# Mutating a nanobody against a bacterial DUF4258 protein

The target is a DUF4258 domain-containing protein from bacteria.

Target sequence: MPHFDFIWTPENIAHILEHGVSLEEAEDVVCFPDFTSTNSRNGRKLAYGEAATGKYLKVVYEFVDEITIYVVTAFEPEPEF

Starting nanobody, numbered sequentially along the chain: QVQLVESGGGLVQPGGSLRLSCAASGFTSEEFSSAILGWFRQAPGQGLEAVAAIQGDGSSTYYADSVKGRFTISRDNSKNTLYLQMNSLRAEDTAVYYCAAFVPSRDRLYGYLEYWGQGTLVTVSS

Predicted complex (target, then binder):
Amino acid sequence: MPHFDFIWTPENIAHILEHGVSLEEAEDVVCFPDFTSTNSRNGRKLAYGEAATGKYLKVVYEFVDEITIYVVTAFEPEPEF
Amino acid sequence: QVQLVESGGGLVQPGGSLRLSCAASGFTSEEFSSAILGWFRQAPGQGLEAVAAIQGDGSSTYYADSVKGRFTISRDNSKNTLYLQMNSLRAEDTAVYYCAAFVPSRDRLYGYLEYWGQGTLVTVSS
């Protein structure tokens, strides 16, 4: 996996922490996803995977450049019942 | 040895004001001044809500829509202290308020360390 640089700001930190997701957990999933996709409407990337803590996350992110990532949001997807 | 300690919580009537402080210890001046700092709150039976956050040099801030115009986040890097001025308080602002610091680390795999205070209770009730 390529090494990424992450941009963290007051805004994106606030967003992920409200979902109970730490910066480390979001970075884990972006770096080591089970799979990724691209939102065709806005070009944002999606990563799905298990963080080192055991949480399964969906991470929405953007590339600022080839190795630099801005995390838009992250959360645990709702489990099905 | 790193510690964040909140103070300034208490009981206040609607429309009142409080000023929260968060004293940081165990940080170097460089660590504190490079950290993103934030206030988070949790009401009984509710999830965690981000209230406000501030960049290390104060150049960028975030406020939840529910507190914009009423709350002001600020920091004093010379005193390793974060503040939250809360004006025009409402019953909905009742919560435990937590201070958090997100500190760049040069020797960590991920590059940031997260620290949390123990919280201070704010109760807004008539």

Every structure here is computed, and every statement about binding rests on a prediction rather than a measurement.

## A53W and T61Y

What happens when the nanobody's CDR2 takes on two aromatic side chains, through A53W and T61Y? Predicted affinity decreases sharply. In the starting design, Ala53 rests against the target's Pro10 and Thr61 only grazes it, whereas the variant cannot be placed reliably. Crowding near the proline is plausible, though either mutation could be responsible. The starting design remains the template, the best design so far, on which the next variant is built.

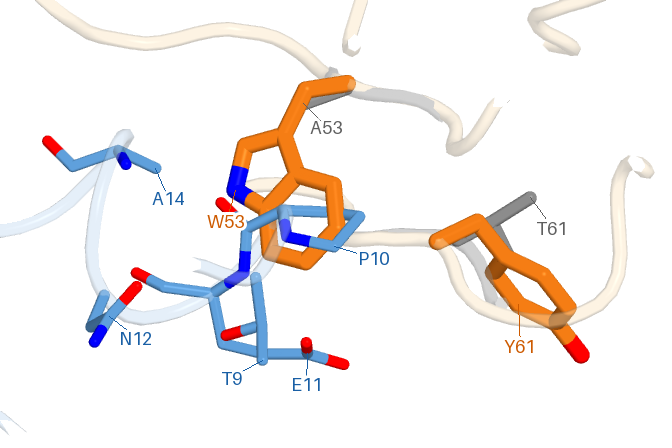
A53W and T61Y laid onto the template's pose, with old side chains gray, new ones orange and target residues, including Pro10 and Ala14, blue. Throughout, dashed lines are the polar contacts of just the one model drawn; the description keeps to bonds found in a majority of the models.

## Y112W and L113D

How does the design respond to Y112W and L113D in CDR3? It is predicted to bind more tightly. Trp112 keeps the tyrosine's packing on the target's Trp8 and Leu23, adds a hydrogen bond to the backbone of Phe6, and bonds to Glu27 through its own backbone. Nearby, binder Arg108 gains a salt bridge with target Glu27, and binder Tyr110 reaches target Cys31.

Leu113 has no steady contact, and its replacement sits near the like charge of target Glu24. Tryptophan therefore seems the likelier contributor, but both mutations enter the template together.

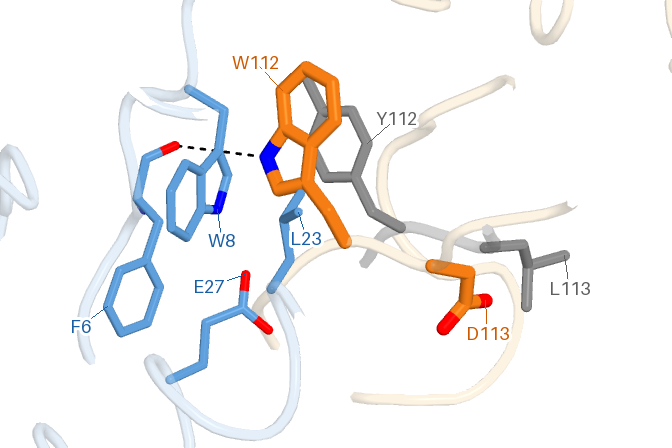
Y112W and L113D with target Phe6, Trp8, Leu23 and Glu27.

## A53S and F102G

What about A53S in CDR2 together with F102G in CDR3? This variant is predicted to bind far more weakly and is set aside. It has no dependable pose, but in the template Phe102 covers the target's Ile13, Leu17 and Leu23. Glycine would leave that hydrophobic patch bare, and a polar serine beside target Pro10 may add to the cost.

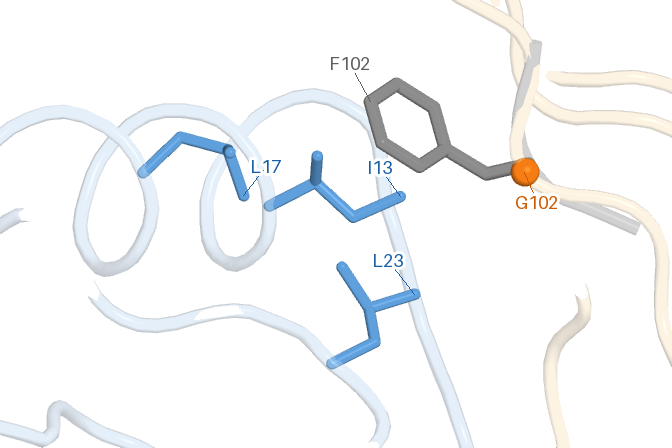
F102G laid onto the template's pose, beside target Ile13, Leu17 and Leu23.

## R108L

What follows from R108L, which makes a charged CDR3 position hydrophobic? A large decrease in predicted affinity follows, so arginine stays. Arg108 lies against the target's Glu24 and forms a salt bridge with Glu27, while the leucine variant finds no convincing placement. The likely reason is that this template relies on a positive charge facing those acidic residues.

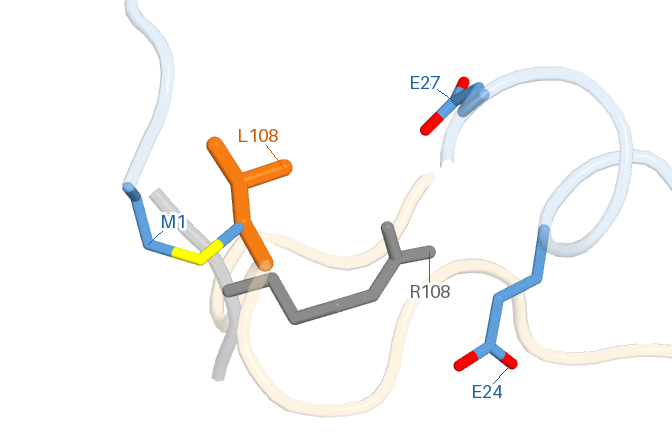
R108L near target Glu24 and Glu27.

## S60T and Y110I

How do two branched side chains fare, with S60T in CDR2 and Y110I in CDR3? Predicted affinity decreases, and the template stands. Thr60 packs against target Pro10, which serine only brushes. Tyr110 touches the target's His3, Phe6 and Cys31, but isoleucine retains just His3. The binder also loses Arg108's salt bridge to Glu27 and Trp112's hydrogen bond to Phe6, suggesting that one or both mutations unsettle CDR3.

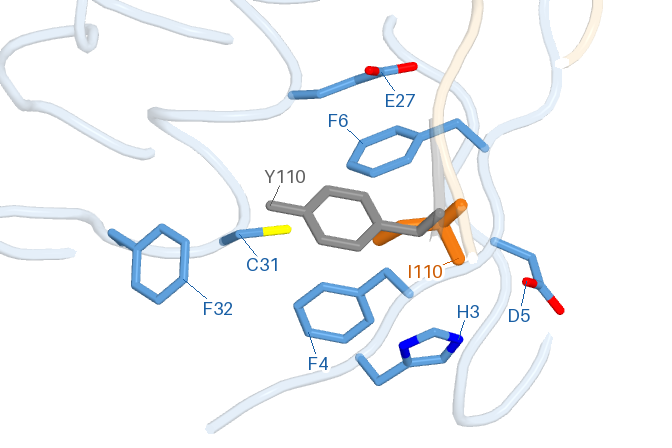
Y110I among target residues including His3, Phe6 and Cys31.

## S60L

And if position 60 changes alone, as S60L? Binding is predicted to be much weaker, so serine is kept. Leucine makes fuller contact with target Pro10, yet CDR3 loses its links from Arg108 to target Glu27, from Tyr110 to Cys31 and from Trp112 to the Phe6 backbone. Extra bulk here may tilt the nanobody, which would also fit the threonine variant. A local gain in contact can come with losses far away.

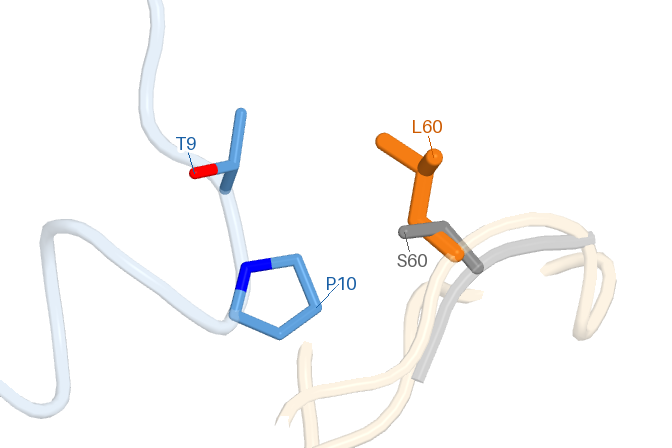
S60L beside target Thr9 and Pro10.

## R108E and Y110V

Where do R108E and Y110V, both in CDR3, take the design? Predicted affinity falls steeply, and neither is retained. No trustworthy pose emerges, but glutamate would put a negative charge where arginine meets the target's Glu24 and Glu27, inviting repulsion. Valine may also be too short to reproduce the tyrosine's contacts with target His3, Phe6 and Cys31.

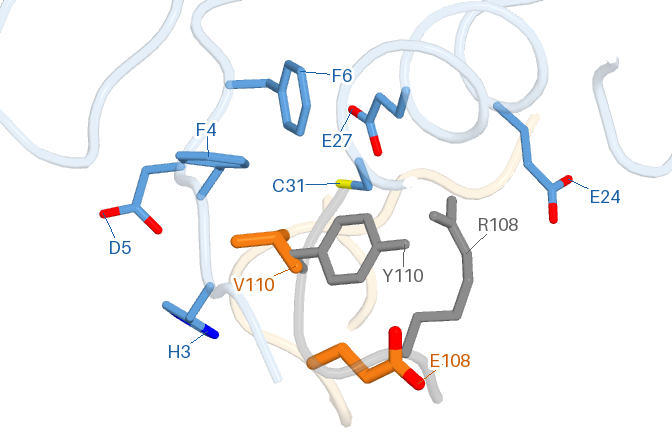
R108E and Y110V with target residues including Phe6, Glu24, Glu27 and Cys31.

## W112R and E114H

What comes of making CDR3 more positive with W112R and E114H? The variant is predicted to bind more weakly, leaving the template unchanged. Arg112 still lies against the target's Trp8 and Leu23 but lacks the hydrogen bonds to Phe6 and Glu27. His114 touches target Ser22 and Leu23 without the glutamate's bond to the Leu23 backbone. Since packing survives at both positions, the missing hydrogen bonds are a reasonable explanation.

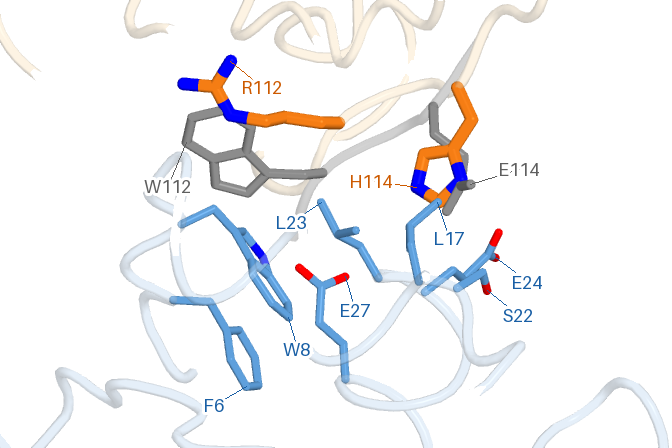
W112R and E114H with target residues including Phe6, Trp8, Ser22 and Leu23.

## Y110G

What if Y110G removes a CDR3 side chain altogether? Predicted affinity increases, and this variant becomes the template. The tyrosine's packing on target His3, Phe6 and Cys31 gives way to a hydrogen bond between the backbones of binder Gly110 and target Phe6. Phe6 lies in a strand, and glycine's small size and flexibility probably let the loop approach it closely. The earlier isoleucine variant sheds packing without gaining this bond.

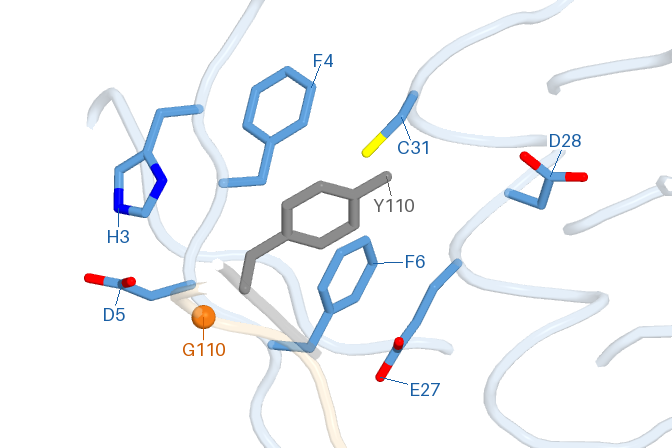
Y110G alongside target His3, Phe4, Asp5, Phe6 and Cys31.

## Y62W and R108H

How does the new template take Y62W in CDR2 with R108H in CDR3? The result is a large drop in predicted affinity, and both are discarded. The variant's placement is uncertain, so only the old contacts offer clues. Tyr62 fits against Pro10, Glu11 and Ala14 on a target helix, where tryptophan may be too large. Arg108 now forms salt bridges with target Glu24 and Glu27, which a shorter, mostly neutral histidine would struggle to keep.

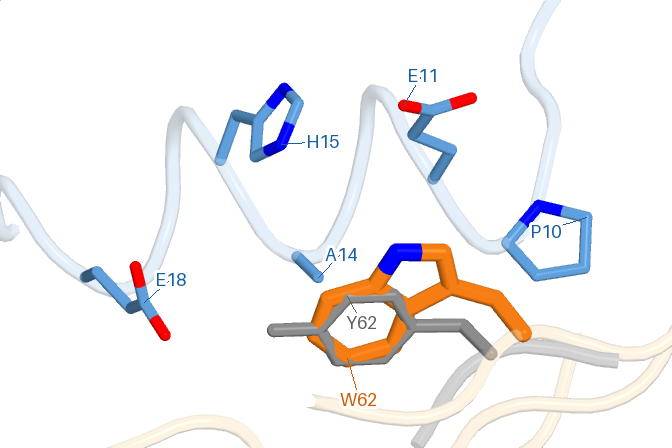
Y62W near target Pro10, Glu11 and Ala14.

## L109E and W112Y

What is the effect in CDR3 of L109E combined with W112Y, a return to tyrosine? Predicted affinity is essentially unchanged, and the template is kept. Leu109 packs against target His3, whereas glutamate merely skims Phe4. Tyr112 preserves the contacts with target Trp8, Leu23 and Glu27 but loses the hydrogen bond to Phe6. That bond may matter less with Gly110 in the loop, although the two mutations could also offset each other.

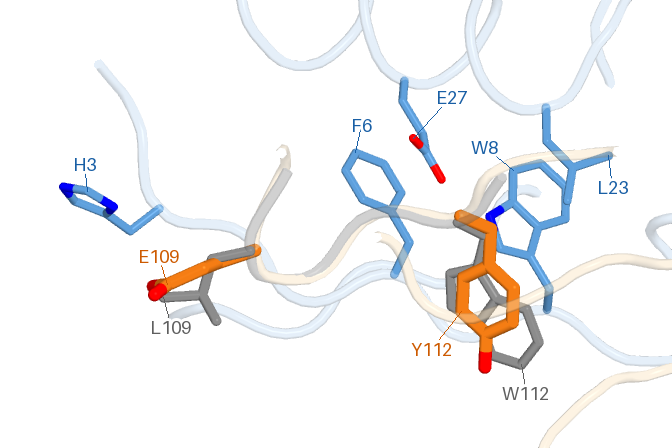
L109E and W112Y with target His3, Phe6, Trp8, Leu23 and Glu27.

## A53V

What does A53V, a modest enlargement in CDR2, do on its own? The variant is predicted to bind about as tightly as the template, which keeps its alanine. Both side chains rest on target Pro10, so the site seems to tolerate a little more hydrophobic bulk without rewarding it.

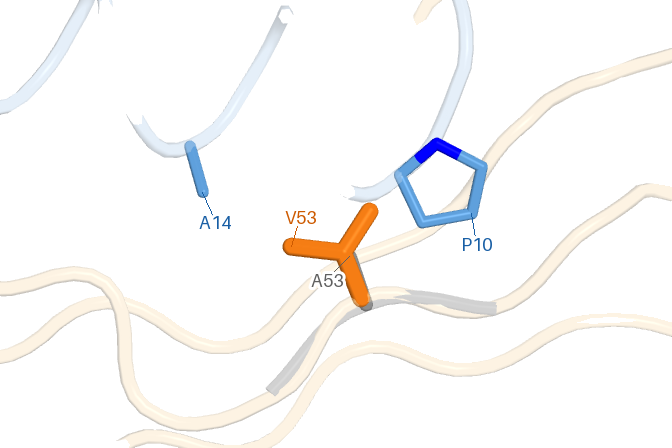
A53V beside target Pro10 and Ala14.

## I36V and A53R

How about pairing I36V in CDR1 with A53R in CDR2? Predicted affinity decreases greatly, and the pair is dropped. In the template, Ile36 nestles among the target's Trp8, Thr9, Pro10 and Ile13, and Ala53 shares Pro10. The variant has no reliable pose. Valine may loosen this cluster, and a long, charged arginine may not fit beside it, but their effects cannot be separated.

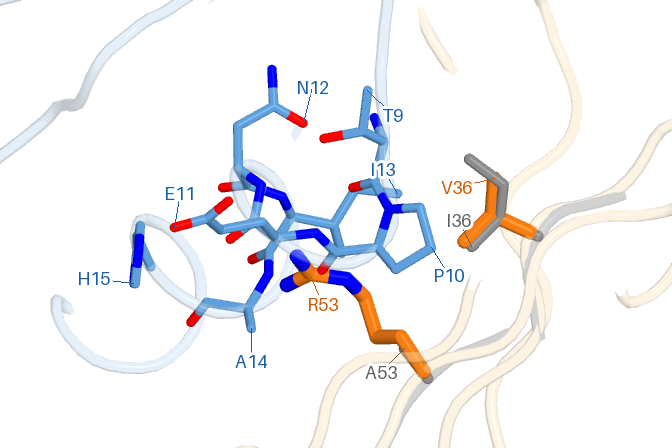
I36V and A53R laid onto the template's pose, near target Thr9, Pro10, Ile13 and Ala14.

## I36T and G111I

Which way do I36T in CDR1 and G111I in CDR3 move the design? It is predicted to bind far more weakly, so neither carries forward. Thr36 holds on to target Pro10 and Ile13 but loses Trp8 and Thr9. Ile111 packs against target Phe6 and Glu27, which glycine hardly reaches, while binder Arg108 loses its salt bridges to Glu24 and Glu27. The cause could be a smaller, more polar residue at 36, a loop constrained by isoleucine, or both.

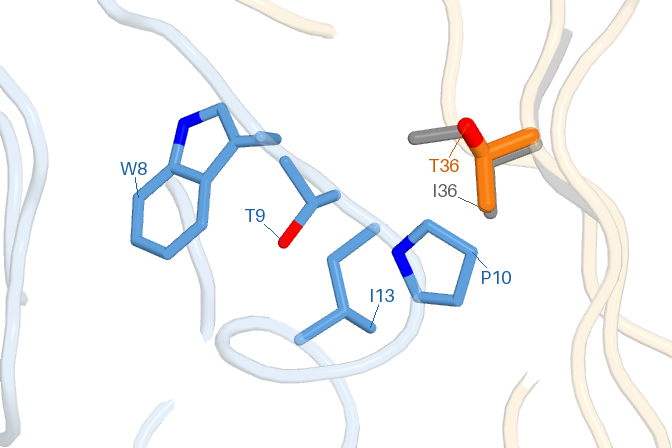
I36T with target Trp8, Thr9, Pro10 and Ile13.

## E114F

What happens when E114F exchanges a CDR3 acid for an aromatic ring? Predicted affinity decreases substantially, and glutamate stays. In this template Glu114 lies against target Ser22, whereas phenylalanine settles on Leu23. Further along the loop, Arg108 loses its packing on target Glu24 and its salt bridge with Glu27, and Gly110 loses its bond to Phe6. The ring may be drawing CDR3 out of position.

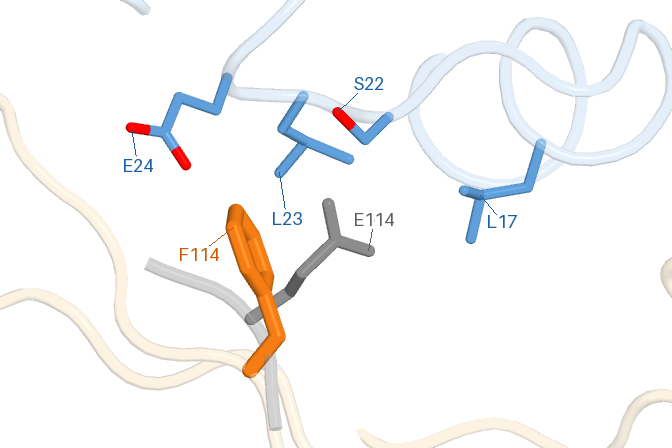
E114F near target Leu17, Ser22, Leu23 and Glu24.

## L109P and G111L

What do L109P and G111L do on either side of Gly110 in CDR3? The variant is predicted to bind more tightly, and both mutations are adopted. Leu111 packs against target Phe6 and Glu27, where glycine makes little contact. Pro109 only grazes target His3 and Phe4, giving up the leucine's packing on His3, and binder Arg108 loses its packing on Glu24 and its salt bridge with Glu27. The new packing, perhaps with a loop stiffened by proline, apparently outweighs those losses, though neither mutation is tested alone.

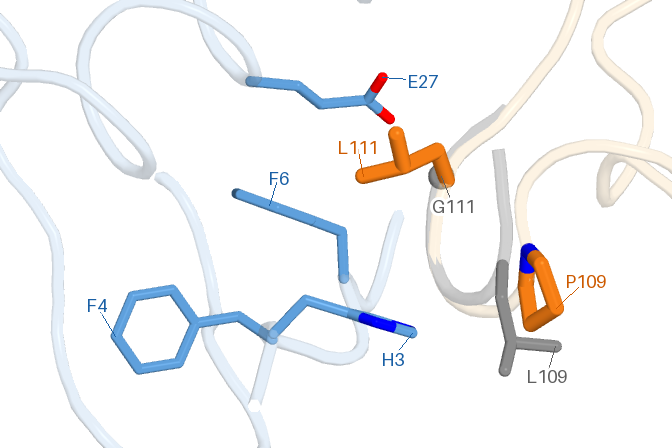
L109P and G111L with target His3, Phe4, Phe6 and Glu27.

## The final design: L109P, Y110G, G111L, Y112W and L113D

This last variant is the best overall and is predicted to bind far more tightly than the start. Its interface is modelled with confidence, and all its mutations lie in one stretch of CDR3.

Final sequence: QVQLVESGGGLVQPGGSLRLSCAASGFTSEEFSSAILGWFRQAPGQGLEAVAAIQGDGSSTYYADSVKGRFTISRDNSKNTLYLQMNSLRAEDTAVYYCAAFVPSRDRPGLWDEYWGQGTLVTVSS

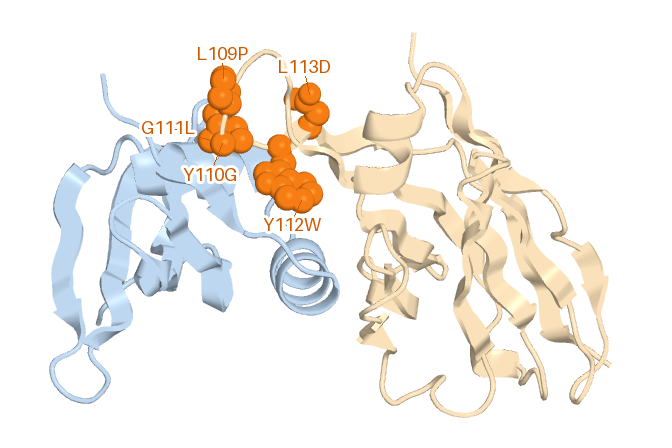
The final complex, with the target pale blue, the binder pale orange and side chains that differ from the start as orange spheres.

## What does this target want from a binder?

The predictions favor hydrophobic cover for the target's helical surface. Binder Ile36 sits on Trp8, Thr9, Pro10 and Ile13, Tyr62 on Pro10, Glu11 and Ala14, and Phe102 on Ile13, Leu17 and Leu23. From the framework, Phe40 and Trp116 meet target Leu17, and Ala50 meets Ala14 and Glu18. Near target Pro10, small residues are preferred: alanine or valine at binder position 53, and serine at 60.

In CDR3, they favor hydrogen bonds to the target's backbone, supported by packing. Gly110 bonds to target Phe6, Leu111 packs against it, an aromatic residue at 112 covers target Trp8 and Leu23, and Glu114 bonds to the Leu23 backbone. Arginine is the safest choice at 108, near the target's acidic residues, although the final design improves while losing its bridge to Glu27.

The clearest things to avoid are leucine at 60 or 108 and phenylalanine at 114, each of which sharply lowers predicted affinity alone. Paired mutations also argue, less directly, against large residues at 53, smaller ones at 36 or 102, and a negative charge at 108.